Scientist: Which surface of bacterial arsenate reductase does this 77-residue minibinder cover?

The target is: MPNQEITVYHNPRCSKSRNALALLQEKGIKPLVVEYLKEPLNSEQISDLCAKLKMSPEQLLRKGEPTYKEHYSGGNLNAKQAVNAMVDHPILIERPIIVCGDQAIIGRPPENVLTILDA

The starting binder is: MTPEQALEDIAWYRKNNPDEPDEIMFYFLDVFAKYYPYMSRRQRRRFLRLLRELYRKNKLDPIAEKIYREIKRKALQ

Co-folded model of the target and the binder:
Amino acid sequence: MPNQEITVYHNPRCSKSRNALALLQEKGIKPLVVEYLKEPLNSEQISDLCAKLKMSPEQLLRKGEPTYKEHYSGGNLNAKQAVNAMVDHPILIERPIIVCGDQAIIGRPPENVLTILDA
Amino acid sequence: MTPEQALEDIAWYRKNNPDEPDEIMFYFLDVFAKYYPYMSRRQRRRFLRLLRELYRKNKLDPIAEKIYREIKRKALQ
């Protein structure tokens, strides 16, 4: 089978995101790093990540972020609204997201990244 | 957003994200840059108390610890 490249959706301000990258590097892996706060994802990209994660958009949404409180307090967002919120405010996207082929995982705790590597 | 609201958001962020102390330190840095100059003496004391509490209660990574030291140094100026 062709070797699948690993992509990390990264927030450098998040220690778990940094630690996930470090673990991959310790295994000799150089992932493609996407800093989604600088290069925002569109709705199709967010929906694709949810599909690979086997998570709904509501599950990917960081409701503990002050930006969520400021813009969406008092309401329950449906799936479409959650995708739109993450497009408008990328800080709301849970991180890190590690993608290999058709699969993805959330690196929380960072050691979860190792599960996508299959020994 | 006001300085008082920024302090309330720090407290809310800490309560709702107990496992994110390193990222919360970046939020302290942003609040410090934007709102600390406009804080009253009482608000500045609250800001610094919350900052010290985050530092004391957590093992911050080296980046977050450097931010803590930078904020403390600048706050003394």
């Amino acid at each position: 089978m062709p070797n699948q490249e690993i992509t990390v959706y990264h927030n450098p301000r998040c220690s778990k995101s940094r630690n996930a990258l470090a673990l991959l590097q310790e295994k000799g892996i150089k992932p493609l790093v996407v800093e989604y706060l600088k290069e925002p994802l569109n709705s199709e990209q967010i929906s694709d990540l949810c599909a690979k994660l086997k998570m709904s958009p509501e599950q990917l949404l960081r409701k503990g972020e002050p930006t969520y409180k400021e813009h969406y307090s008092g309401g329950n967002l449906n799936a479409k609204q959650a995708v739109n919120a993450m497009v408008d405010h990328p800080i709301l996207i849970e991180r890190p997201i590690i993608v290999c082929g058709d699969q993805a995982i959330i690196g929380r705790p960072p050691e979860n990244v190792l599960t996508i590597l299959d020994a | 957003m006001t300085p008082e609201q920024a302090l309330e958001d720090i407290a809310w962020y800490r309560k709702n994200n107990p496992d994110e102390p390193d990222e919360i330190m970046f939020y302290f840095l942003d609040v410090f840059a934007k709102y600390y100059p406009y804080m009253s003496r009482r608000q500045r004391r609250r800001f610094l108390r919350l900052l010290r509490e985050l530092y004391r209660k957590n093992k911050l990574d080296p980046i977050a610890e450097k931010i803590y030291r930078e904020i403390k140094r600048k706050a003394l100026q």

Colleague: A patch made mostly of loops and rich in arginines, including Arg13, Arg18, Arg62, Arg95 and Arg108, together with the stretch from Gly64 to Lys69. All structures and changes in binding here are computed predictions, not measurements. Each step makes one or more swaps in the template, the best binder so far.

Scientist: What is the expected effect of D9V+D61M on binding?

Colleague: It is expected to diminish binding greatly. In the template, binder Asp9 forms a salt bridge with target Lys69, and Asp61 with target Arg18. Hydrophobic replacements cannot do that, and the variant has no reliable placement. Either swap could be responsible.

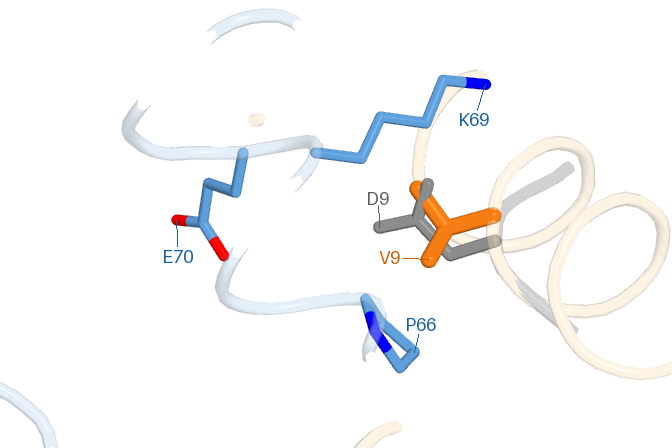
D9V beside target Pro66, Lys69 and Glu70, with the old side chain gray, the new one orange and target residues blue. Only one of the repeated predictions is pictured each time, with dashes for its possible hydrogen bonds; only those that persist from model to model count as bonds in the text.

Scientist: Is predicted binding gained or reduced with R14M?

Colleague: Gained, so this becomes the template. Neither side chain at this helix 1 position keeps in touch with the target, so contacts don't explain the improvement.

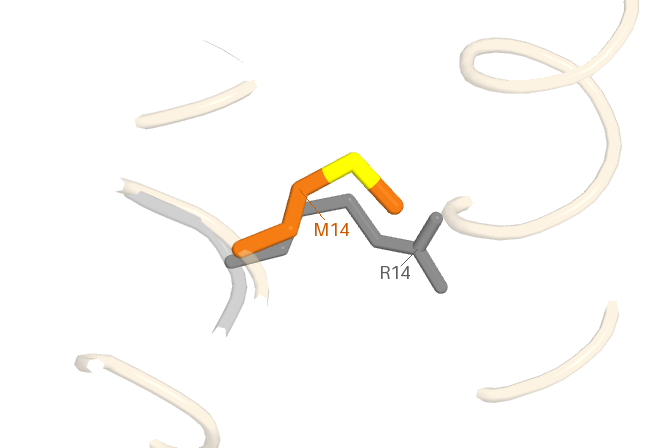
R14M, with no target residue near enough to draw.

Scientist: Does the E23D variant still hold onto the target as well as before?

Colleague: No, it is predicted to hold on less well. Binder Glu23, in helix 2, hydrogen-bonds to target Asn11 and pairs with Arg62 and Arg95. The shorter aspartate keeps only Arg95 of these and rests against target Cys14, apparently too little compensation.

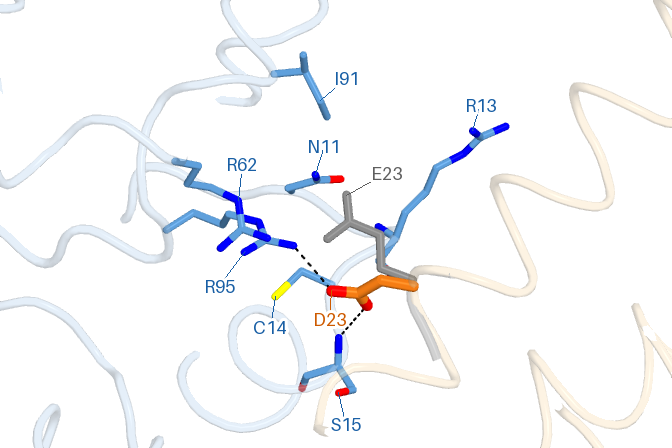
E23D among target Asn11, Cys14, Arg62 and Arg95.

Scientist: What should F26L do to binding?

Colleague: It is expected to weaken it sharply. Binder Phe26, in helix 2, lies against target Arg13, and with leucine no convincing complex emerges. A flat aromatic ring may suit arginine better than a branched chain does.

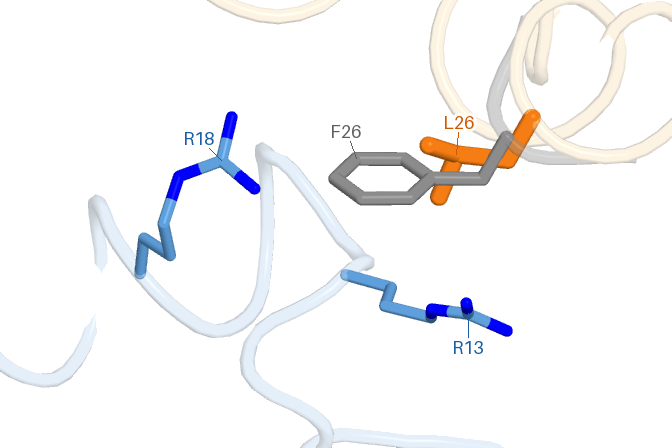
F26L near target Arg13 and Arg18.

Scientist: Is binding gained or reduced with W12F+E23Y?

Colleague: Gained, in the prediction, and both swaps join the template. In helix 1, binder Trp12 meets only target Lys69, whereas Phe12 also covers Gly64, Glu65 and Pro66. Binder Tyr23 gives up glutamate's hydrogen bond and salt bridges to lie against target Arg13 and Cys14. Better packing may outweigh those losses, but neither swap can be credited alone.

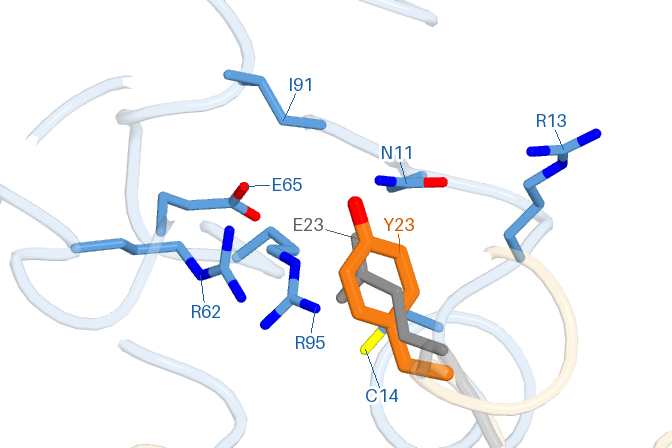
E23Y with target Asn11, Arg13, Cys14, Arg62 and Arg95.

Scientist: Does N16S+N17S hold on as well as the template?

Colleague: No, its modelled hold is far weaker, with no dependable docking. Binder Asn16 only grazes target Gly64, but Asn17, in the following loop, hydrogen-bonds to that glycine's backbone. Serine may be too short to reach, though this step doesn't separate the swaps.

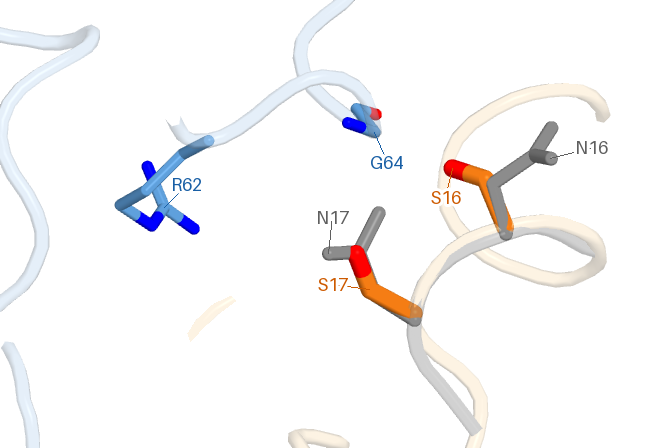
N16S+N17S laid onto the template's pose, near target Arg62 and Gly64.

Scientist: What effect is expected from F12Q?

Colleague: A large predicted loss of binding. The binder's Phe12 ring spreads over target Gly64, Glu65, Pro66 and Lys69, while glutamine just brushes Lys69. A flexible polar chain seems a poor substitute for that broad face.

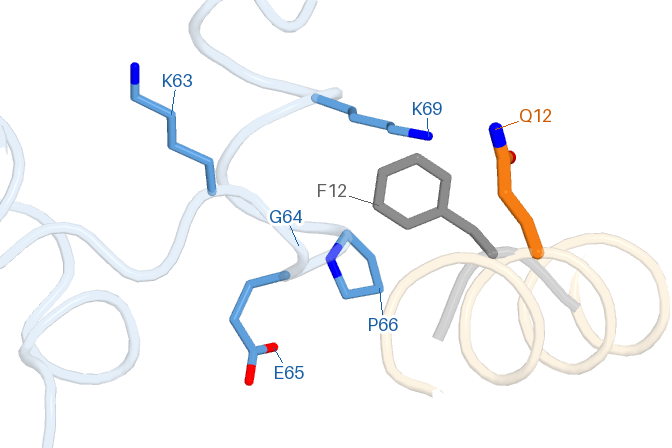
F12Q beside target Gly64, Glu65, Pro66 and Lys69.

Scientist: Does binding rise or fall with D22T?

Colleague: It is predicted to fall. Binder Asp22, in helix 2, sits against target Ser15 and hydrogen-bonds to it. Threonine only skims target Arg13, Ser15 and Arg18, suggesting that its hydroxyl cannot stand in for the carboxylate.

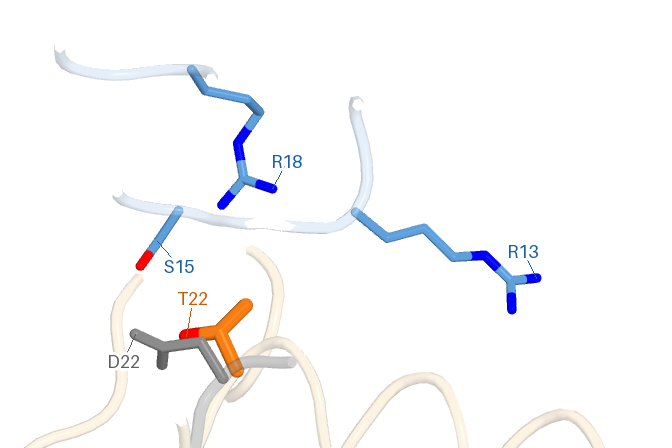
D22T near target Arg13, Ser15 and Arg18.

Scientist: Does F12Q+D61Q keep the template's grip?

Colleague: No, the computed grip is much weaker. Binder Gln12 again loses the ring's packing. In a binder loop, Gln61 trades a salt bridge with target Arg18 for hydrogen bonds to Arg18 and Asn19. Since F12Q is very costly alone, the effect of D61Q is unclear.

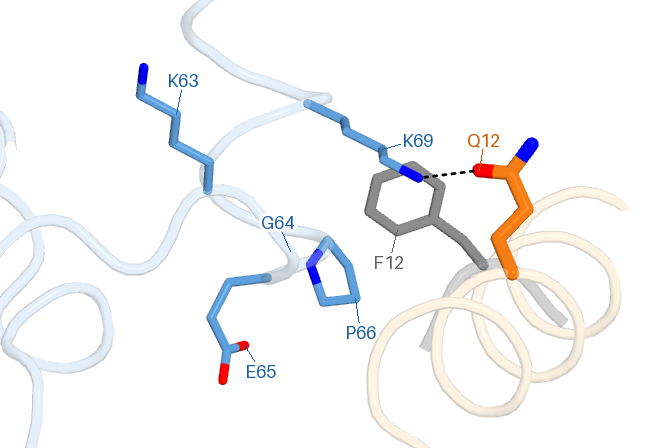
F12Q with target Lys63 through Pro66, and Lys69.

Scientist: How is E20Y expected to affect binding?

Colleague: It is expected to diminish it severely. From its loop, binder Glu20 forms salt bridges with target Arg62, Arg95 and Arg108. The tyrosine variant finds no clear position, probably because this positive cluster favors an acid over a bulky neutral ring.

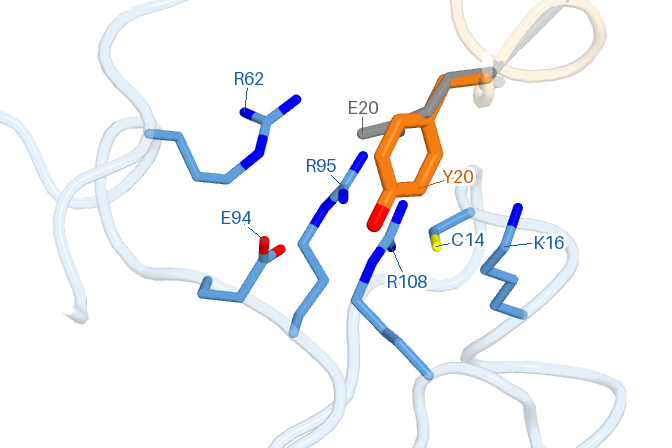
E20Y laid onto the template's pose, among target Arg62, Glu94, Arg95 and Arg108.

Scientist: Is binding gained or reduced with F26L on the current template?

Colleague: Greatly reduced, by prediction. Binder Leu26 does lie against target Arg13, as phenylalanine does, while binder Phe12 loses touch with target Glu65. The contacts hardly explain so large a drop, but both templates favor the ring.

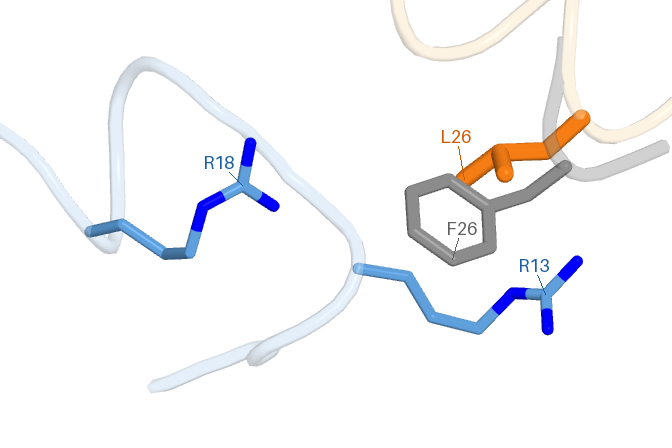
F26L beside target Arg13 and Arg18.

Scientist: Does the N17Q variant hold on as well as before?

Colleague: Yes, and it is predicted to hold even better, making it the new template. Binder Gln17 keeps the packing and backbone hydrogen bond at target Gly64 and adds a hydrogen bond to Arg62, plausibly through its extra reach. Binder Tyr23 also shifts its packing from target Cys14 to Glu65.

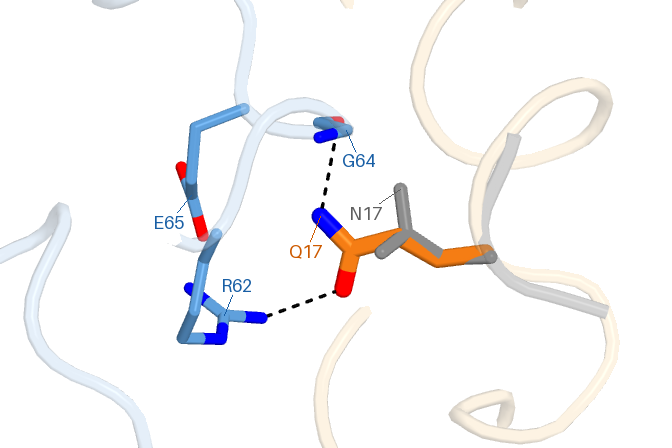
N17Q near target Arg62, Gly64 and Glu65.

Scientist: What is the expected effect of Y13R+E20Y?

Colleague: Much weaker predicted binding, with no trustworthy arrangement. Binder Tyr13, in helix 1, hydrogen-bonds to target Glu65 and rests on Pro66, while binder Glu20 pairs with target Arg95 and Arg108. E20Y alone is very damaging on an earlier template, so this step says little about Y13R.

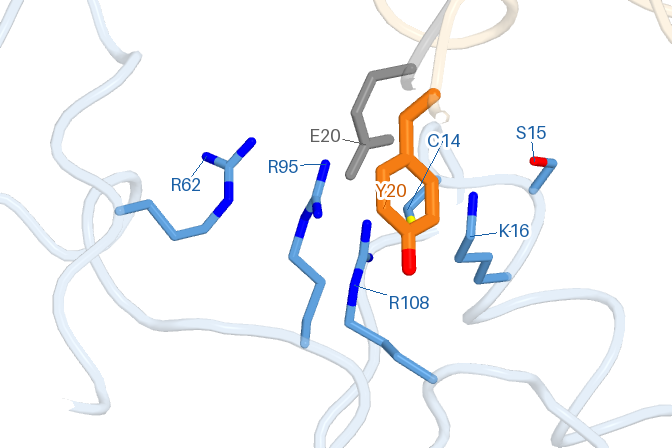
E20Y laid onto the template's pose, near target Lys16, Arg62, Arg95 and Arg108.

Scientist: Does binding go up or down with I63D?

Colleague: Far down, as modelled. Binder Ile63, in helix 4, presses against target Arg18. Aspartate might seem a natural partner for arginine, yet it scarcely reaches it. Nonpolar packing appears more useful here than opposite charge.

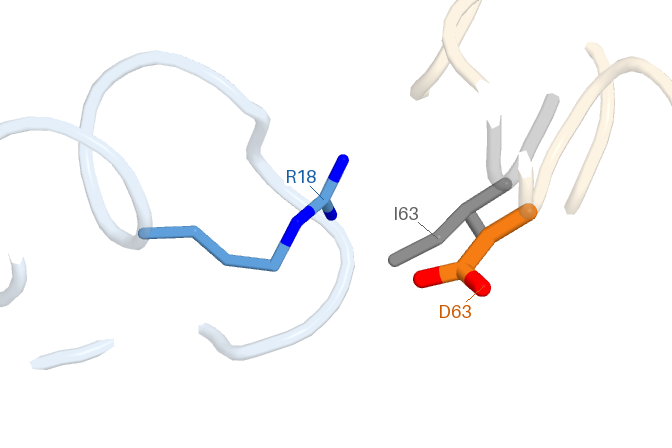
I63D beside target Arg18.

Scientist: Does D9W hold the target as well as the template does?

Colleague: No, far less well in the prediction. Both side chains touch target Pro66 from helix 1, but binder Phe12 loses its packing with target Gly64, and binder Tyr23 with target Glu65. The bulky ring may unsettle the surrounding fit.

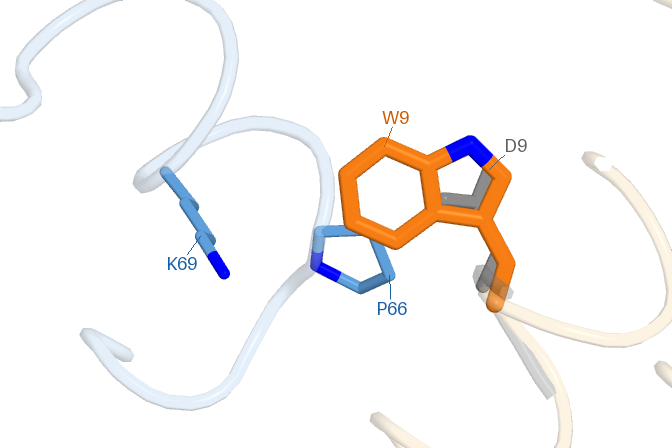
D9W near target Pro66 and Lys69.

Scientist: What should Q17N+Y23E do to binding?

Colleague: It is expected to diminish it. Binder Glu23 recovers its bonds to target Asn11, Arg62 and Arg95, but binder Asn17 lacks glutamine's link to Arg62, and binder positions 12, 13 and 23 all lose contact with target Glu65. The restored salt bridges apparently don't compensate, though each swap's share is uncertain.

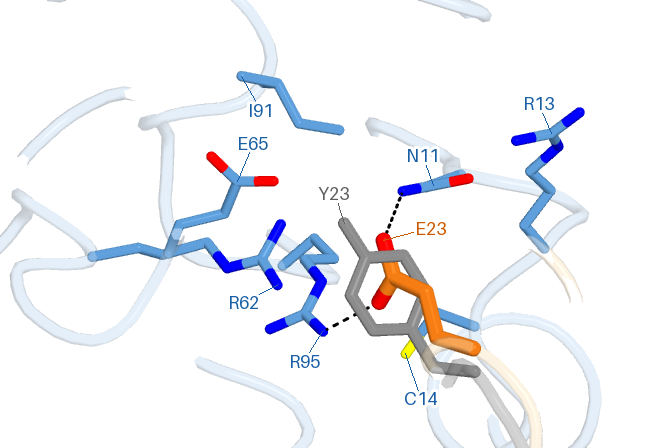
Y23E among target Asn11, Arg13, Arg62, Glu65 and Arg95.

Scientist: Which design is best overall?

Colleague: The one carrying W12F+R14M+N17Q+E23Y. It is predicted to bind far better than the start, with a confidently modelled interface.

Its sequence is: MTPEQALEDIAFYMKNQPDEPDYIMFYFLDVFAKYYPYMSRRQRRRFLRLLRELYRKNKLDPIAEKIYREIKRKALQ

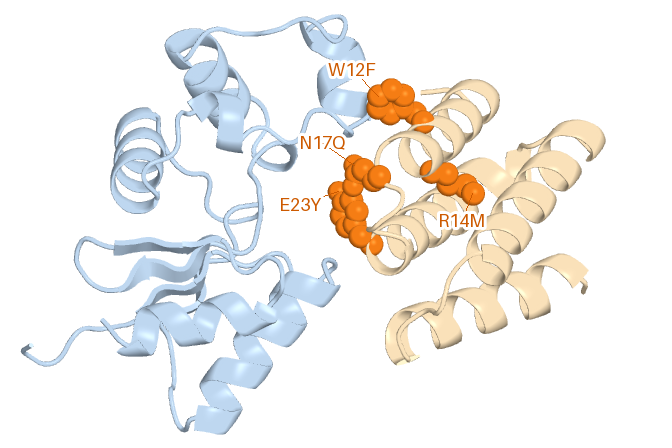
The whole final complex, with the target pale blue, the binder pale orange and side chains that differ from the start as orange spheres.

Scientist: So what does this target want from a binder?

Colleague: The predictions favor well-placed acids combined with broad packing. Binder Glu20 pairs with target Arg95 and Arg108, and binder Asp22 hydrogen-bonds to target Ser15. Packing comes from aromatic rings at binder position 12, over target Gly64 to Pro66 and Lys69, and at 26, against target Arg13, plus nonpolar Ile63 against target Arg18. At binder position 17, they favor an amide long enough to reach both target Gly64 and Arg62. Binder Tyr23 is favored in company with Phe12, and Met14 for reasons the contacts don't reveal.

They argue against replacing the acids at binder positions 20 and 22 with neutral residues, losing the rings at 12 and 26, placing aspartate at 23 or 63, and putting bulky tryptophan at 9. Even on this arginine-rich surface, negative charge seems to help only where the side chain fits and reaches a partner.